Antibody side chains at the surface of a fungal DUF952 protein

The target was a DUF952 domain-containing protein from the sordariomyceta fungi, possibly one domain of a longer chain. Its site spanned helices, strands and loops, and mixed acidic side chains with aromatic and aliphatic ones.

Target sequence: MTSSHPPMPPYIYKILPSAPESPMPAALAASDLDRADGFIHTSTASVIPTTSRLFFSAAPALWILKLSTTALARDGARCLWEGPQGCVHVYAADAGLVSLGAANVVDVMRFVRREEEPWEEVFGKEDARAWLVDA

Starting antibody Fv: VH: QVQLQESGGDLVKPGGSLRLSCAASGFTFSDSDMNWVRQAPGKGLEWLSSITNVRNRTNYADSVKGRFTISRDNAKNSLYLQMNSLRAEDTAVYYCARTDLESFSYLDLDYWGQGTLVTVSS VL: QSALTQPPSASGSPGQSVTISCTGTSSDSGYEVVISWYQQHPGKAPKLMIYENSERASGVPDRFSGSKSGNTASLTVSGLQAEDEADYFCSSAPGYTRFVFGGGTKLTVL

All structures and binding effects here were computed, not measured, and may be mistaken. Binder residues are marked HC (heavy chain) or LC (light chain), and unmarked residues are the target's. Numbering is sequential along each chain and follows no antibody scheme. Each variant was made from the running best, initially the starting Fv, and compared with it.

The first variant was HC F104G + LC Y96F. HC F104, in CDR-H3, had rested on V47, T50 and L54, while LC Y96, in CDR-L3, lay against F39 and H89 and hydrogen-bonded through its backbone to D37. Predicted binding was about unchanged, and the starting design stayed. The glycine held no lasting contact, and the new phenylalanine lay on F55 and P84. Fresh CDR-L1 contacts with D32 and L33 may have offset what was lost.

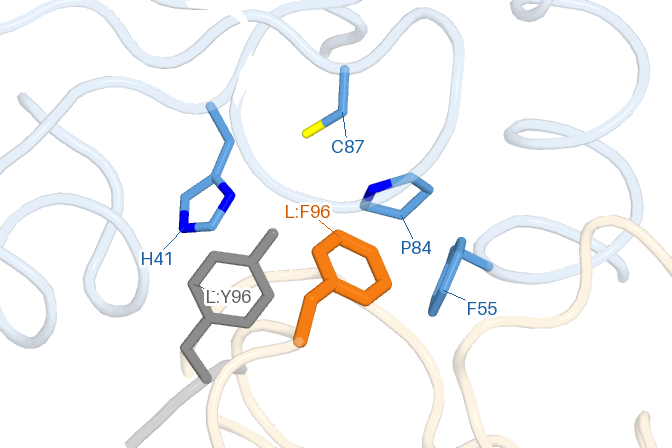
LC Y96F near H41, F55, P84 and C87, with the old binder overlaid on the new pose, the old side chain gray, the new one orange and target residues blue. Here and below, any dashes link polar atoms that lie close in one sampled model; the text goes by what most predictions agree on, which may be fewer bonds.

In HC R57Y + LC Y96A, the same tyrosine was replaced along with a CDR-H2 arginine that had touched and hydrogen-bonded to Y91. The calculation had no real preference, so neither change was kept. HC Y57 bonded to the backbone of D37, and LC A96 retained contact with F39 and the bond to D37. That bond used the binder's main chain, which may explain why it survived without the ring.

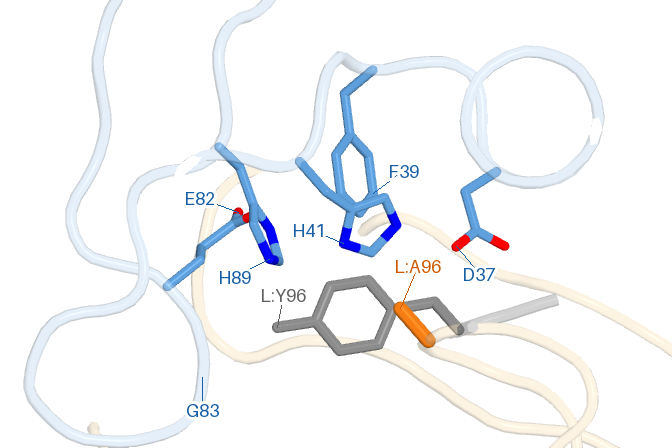
LC Y96A among D37, F39, H41, E82, G83 and H89.

LC G95R added a side chain in CDR-L3 where glycine had only grazed L33 and D37. The result was a large predicted gain, and this became the running best. The arginine lay against A36, and contacts appeared elsewhere with F56, G83 and Y91. It probably filled vacant space while bringing positive charge toward an acidic helix.

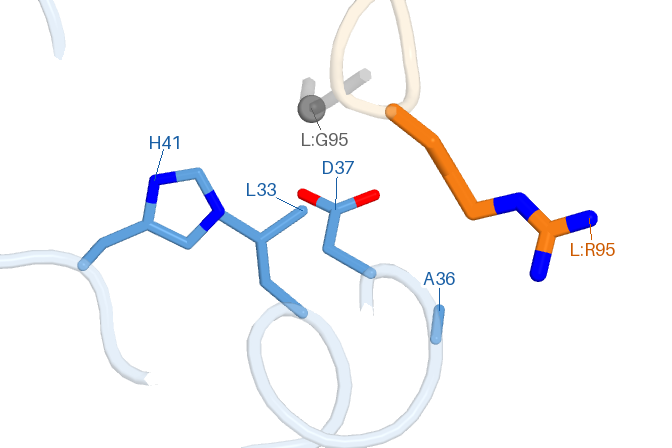
LC G95R beside L33, A36, D37 and H41.

HC V54E + HC F104G replaced a CDR-H2 valine that touched E82 and the phenylalanine then resting on V47 and T50. The modelled interface improved, and both changes were carried forward. HC E54 hydrogen-bonded to S3 and H5, while HC G104 merely brushed P84 and Q85. HC R57 gained a salt bridge to E82, and HC R55 no longer sat near the like-charged R78. Better polar pairing was a plausible cause, though neither change was tested alone.

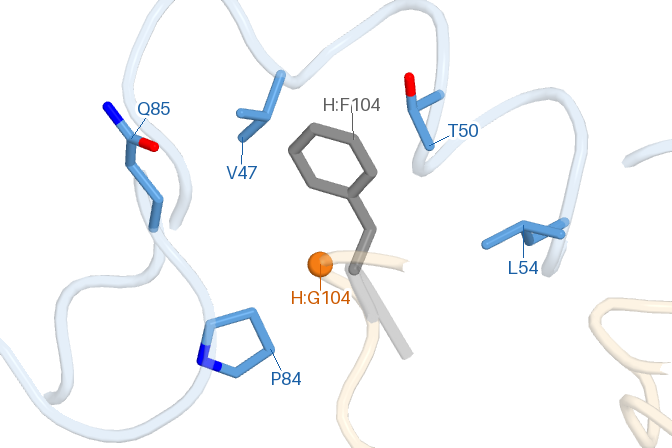
HC F104G with V47, T50, L54, P84 and Q85.

LC E32F altered a CDR-L1 glutamate that lay along F55, F56 and S57. It had made a main-chain hydrogen bond with F55 and further bonds to the S57 side chain and the backbones of S57 and A58. The variant was far less likely to bind, by the model. Phenylalanine found no stable partner, presumably because a hydrocarbon ring cannot accept hydrogen bonds as a carboxylate does.

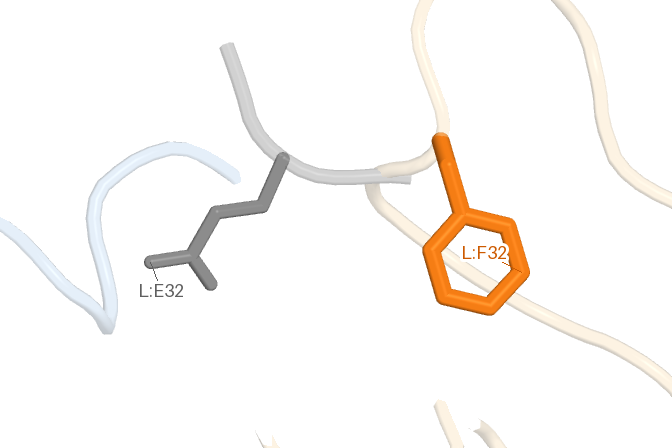
LC E32F, with the old binder overlaid on the new pose and no target residue near enough to draw.

HC E54Y exchanged the glutamate bonded to S3 and H5 for an aromatic residue. The calculation disfavored it. Tyrosine settled on L80 and E82 instead, and HC R55 again approached R78. The added packing apparently did not repay the lost hydrogen bonds and negative charge.

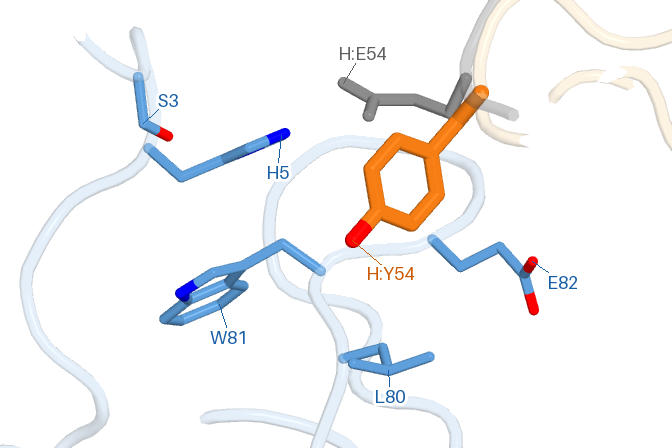
HC E54Y with S3, H5, L80, W81 and E82.

HC Y106N + HC L107I changed two CDR-H3 neighbors, the tyrosine covering G83 and P84 and the leucine touching F55. A predicted loss followed. Asparagine reached only P84, and isoleucine had no persistent contact. Reduced nonpolar packing was a likely cause, but the share of each change was unknown.

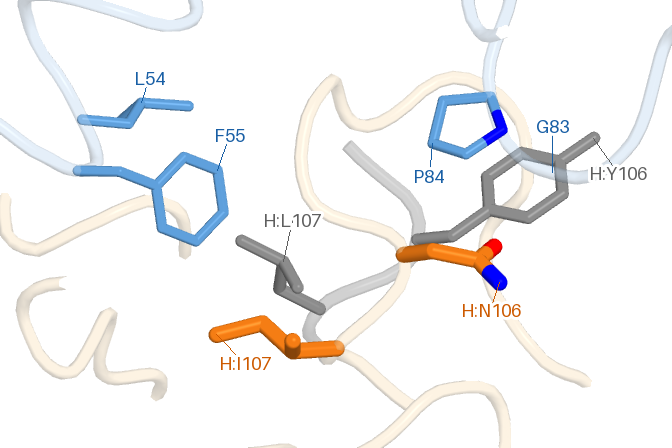
HC Y106N + HC L107I near L54, F55, G83 and P84.

Next came HC R57F + HC G104M. The arginine had paired with E82 and bonded to Y91, and the glycine had skimmed P84 and Q85. The modelled interface deteriorated sharply. In a shifted pose, HC F57 lay on D37 and F39 and bonded to E82 through its backbone, while HC M104 scarcely reached R53. Both CDR-H2 salt bridges to E82 disappeared, which may have mattered, although the methionine's bulk could also have contributed.

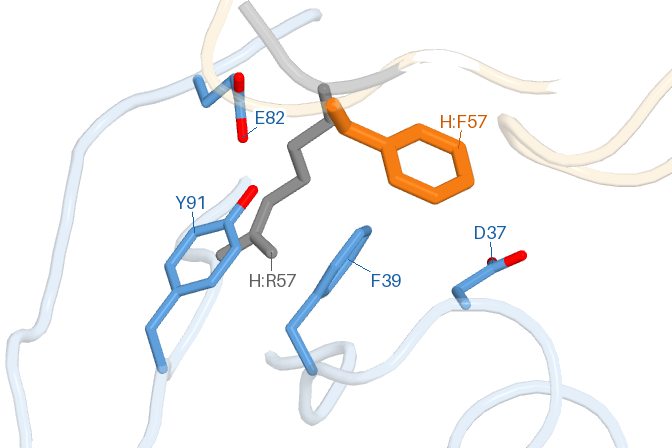
HC R57F with D37, F39, E82 and Y91, the old binder overlaid on the new pose.

HC L107D changed only the leucine that rested on F55. By the model, binding became less likely. Aspartate made only glancing contact with F55, suggesting that a short, charged group was a poor partner for this aromatic surface. Since isoleucine had also lost the contact, shape probably counted as well as hydrophobicity.

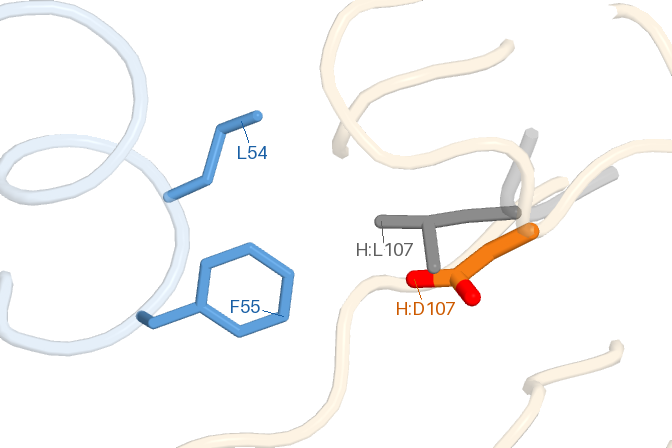
HC L107D beside L54 and F55.

HC R55K kept the positive charge of a CDR-H2 residue that lay on L80 and formed a salt bridge with E82. This gave a predicted loss. Lysine held no lasting contact, HC E54 lost its bonds to S3 and H5, and HC R57 lost its salt bridge. Arginine's reach and broad guanidinium group seemed to supply something that charge alone did not.

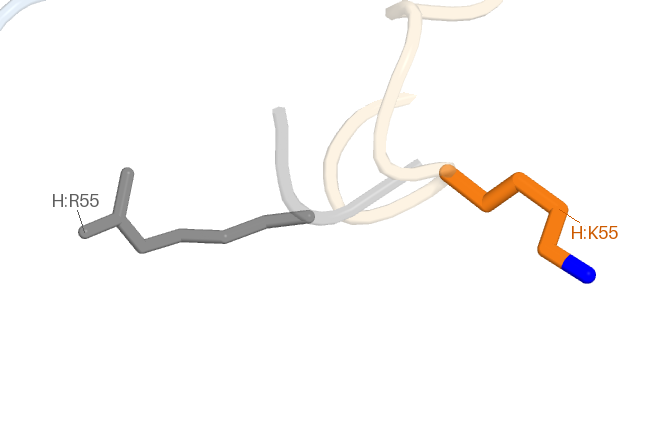
HC R55K, with the old binder overlaid on the new pose and no target residue within drawing range.

HC L101G + LC S27M changed residues in CDR-H3 and CDR-L1, neither of which had a steady hold on the target. The calculation favored the pair, which became the running best. HC G101 remained out of contact, but LC M27 lay across D32, L33 and A36, and its neighbor LC D28 bonded to the backbones of D32 and L33. LC S29 and LC Y31 gave up L33. Fuller coverage of this helix could explain the result, though an effect of the glycine on loop shape could not be excluded.

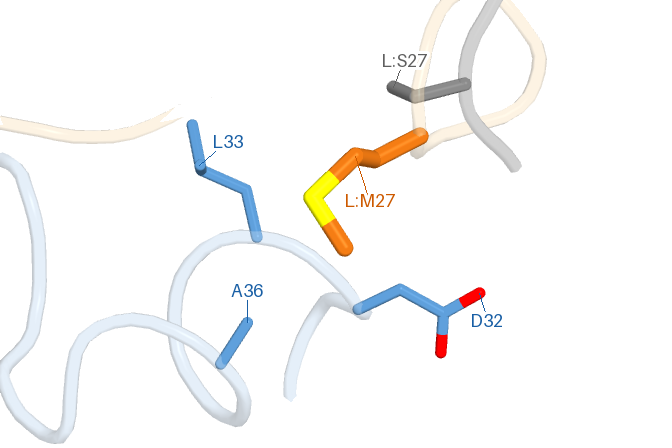
LC S27M with D32, L33 and A36.

HC Y106Q + LC E32H replaced the tyrosine over G83 and P84 and the glutamate bonded along F55 to A58. The predicted loss was large. Glutamine touched only P84. Histidine kept the main-chain bond to F55 and touched A58, but lacked the bonds to S57 and A58. Both positions thus surrendered contacts, and either could have contributed.

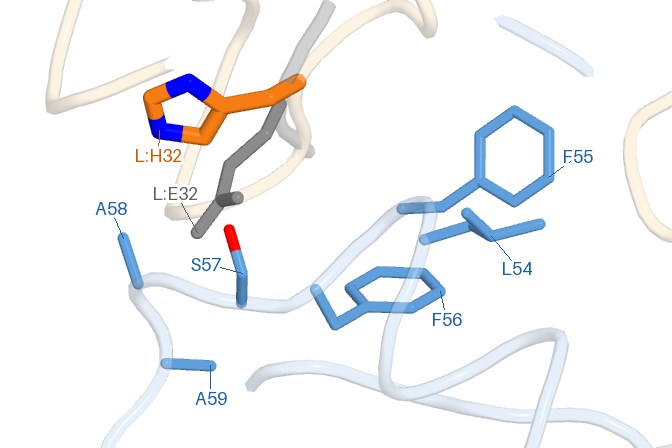
LC E32H beside the target segment from L54 to A59.

LC R95S shortened an arginine that by then lay on L33 and A36, bonded to the A36 backbone and formed a salt bridge with D37. It was strongly disfavored by the calculation. Serine touched only L33, the pose shifted, and HC R55 lost L80 and E82. Taken with the earlier glycine, this suggested that a long, positive side chain here helped position the whole Fv.

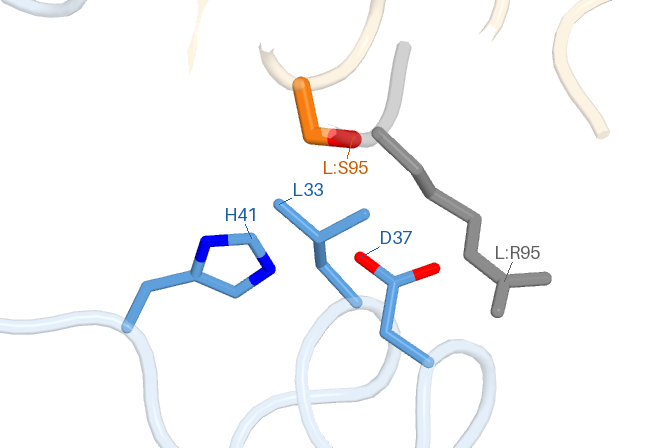
LC R95S with L33, D37 and H41, the old binder overlaid on the new pose.

LC E32R + LC Y96F reversed the charge facing F55 to A58 and removed the hydroxyl from the ring on F39 and H89. The model rated binding far less likely. LC F96 preserved the tyrosine's contacts, whereas LC R32 held only F55. That pattern pointed toward the missing glutamate bonds, although the pair did not isolate them.

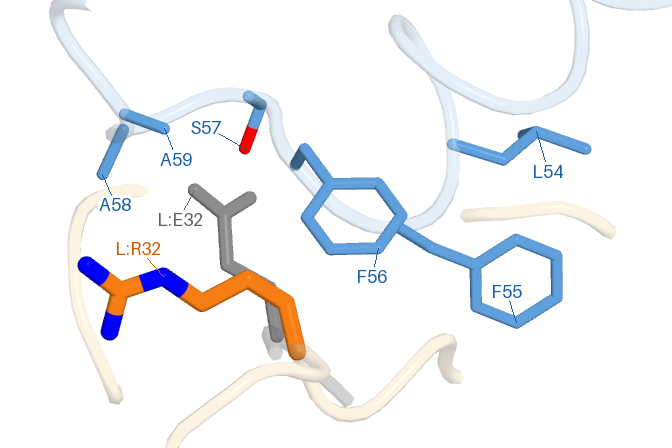
LC E32R with L54, F55, F56, S57, A58 and A59.

HC R55L + HC R57M made two arginines nonpolar. The first had engaged L80 and E82, and the second was then bonded to Y91 and the D37 backbone. The modelled interface deteriorated greatly. Leucine only brushed H5 and W81, and methionine lay against E82 with no charge to offer it. Loss of the salt bridge and hydrogen bonds was the likely reason.

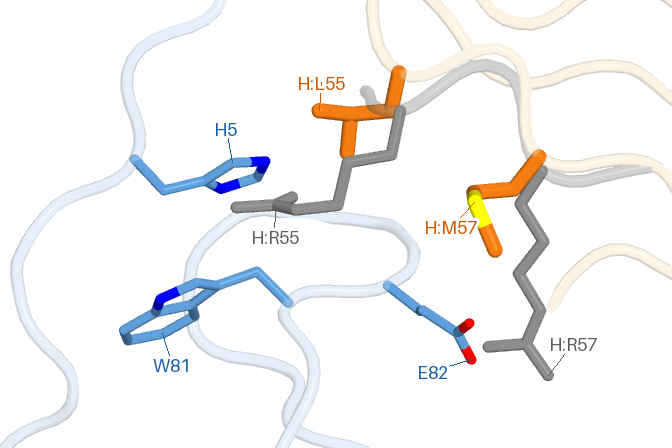
HC R55L + HC R57M near H5, W81 and E82, the old binder overlaid on the new pose.

LC G30L + LC Y96H replaced a CDR-L1 glycine that lightly touched P17, F55 and F56, and the tyrosine engaging D37, F39 and H89. A large predicted loss resulted. Leucine rested on P17, while histidine touched P84 and bonded to H89 but left D37 and F39. Bonds from LC D28 to D32 and from LC R95 to A36 also vanished, so either change may have disturbed the fit against that helix.

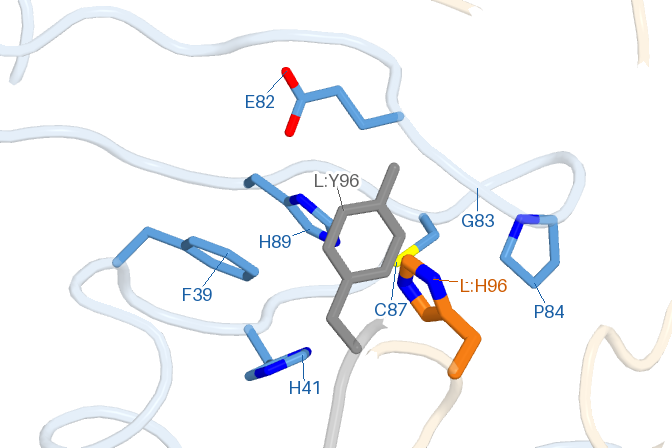
LC Y96H among F39, H41, E82, G83, P84, C87 and H89.

The overall best design was HC V54E + HC L101G + HC F104G + LC S27M + LC G95R. The calculation favored it greatly over the start, and its interface was predicted with confidence.

Final sequence: VH: QVQLQESGGDLVKPGGSLRLSCAASGFTFSDSDMNWVRQAPGKGLEWLSSITNERNRTNYADSVKGRFTISRDNAKNSLYLQMNSLRAEDTAVYYCARTDGESGSYLDLDYWGQGTLVTVSS VL: QSALTQPPSASGSPGQSVTISCTGTSMDSGYEVVISWYQQHPGKAPKLMIYENSERASGVPDRFSGSKSGNTASLTVSGLQAEDEADYFCSSAPRYTRFVFGGGTKLTVL

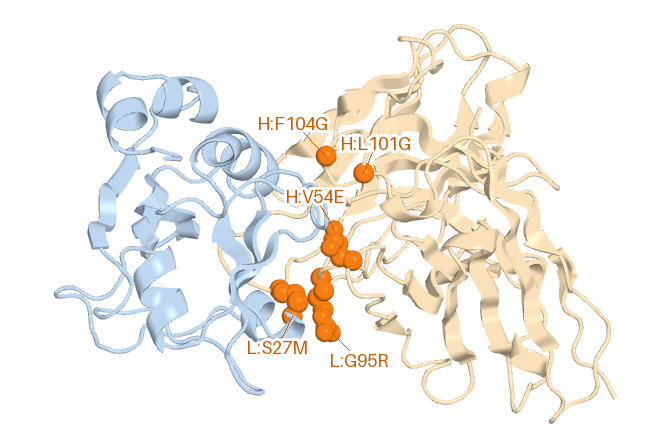
The whole final complex, with the target pale blue, the binder pale orange and side chains that differ from the start as orange spheres.

The predictions favored, most clearly, arginine at LC 95 against L33, A36 and D37, and glutamate at LC 32 to hydrogen-bond with S57 and A58. Single changes also supported glutamate at HC 54 near H5, arginine at HC 55 for L80 and E82, and leucine at HC 107 on F55. Paired changes gave less certain support to methionine at LC 27 on the helix, arginine at HC 57 near Y91, and tyrosine at HC 106 over G83 and P84. A large side chain at HC 104 appeared dispensable. LC Y96 covered F39 and H89, but its replacements, always paired, gave mixed results. The changes to avoid, by the model, were trading the hydrogen-bonding charged residues for nonpolar or aromatic ones, shortening the arginines at LC 95 or HC 55, and placing an acid at HC 107 against F55.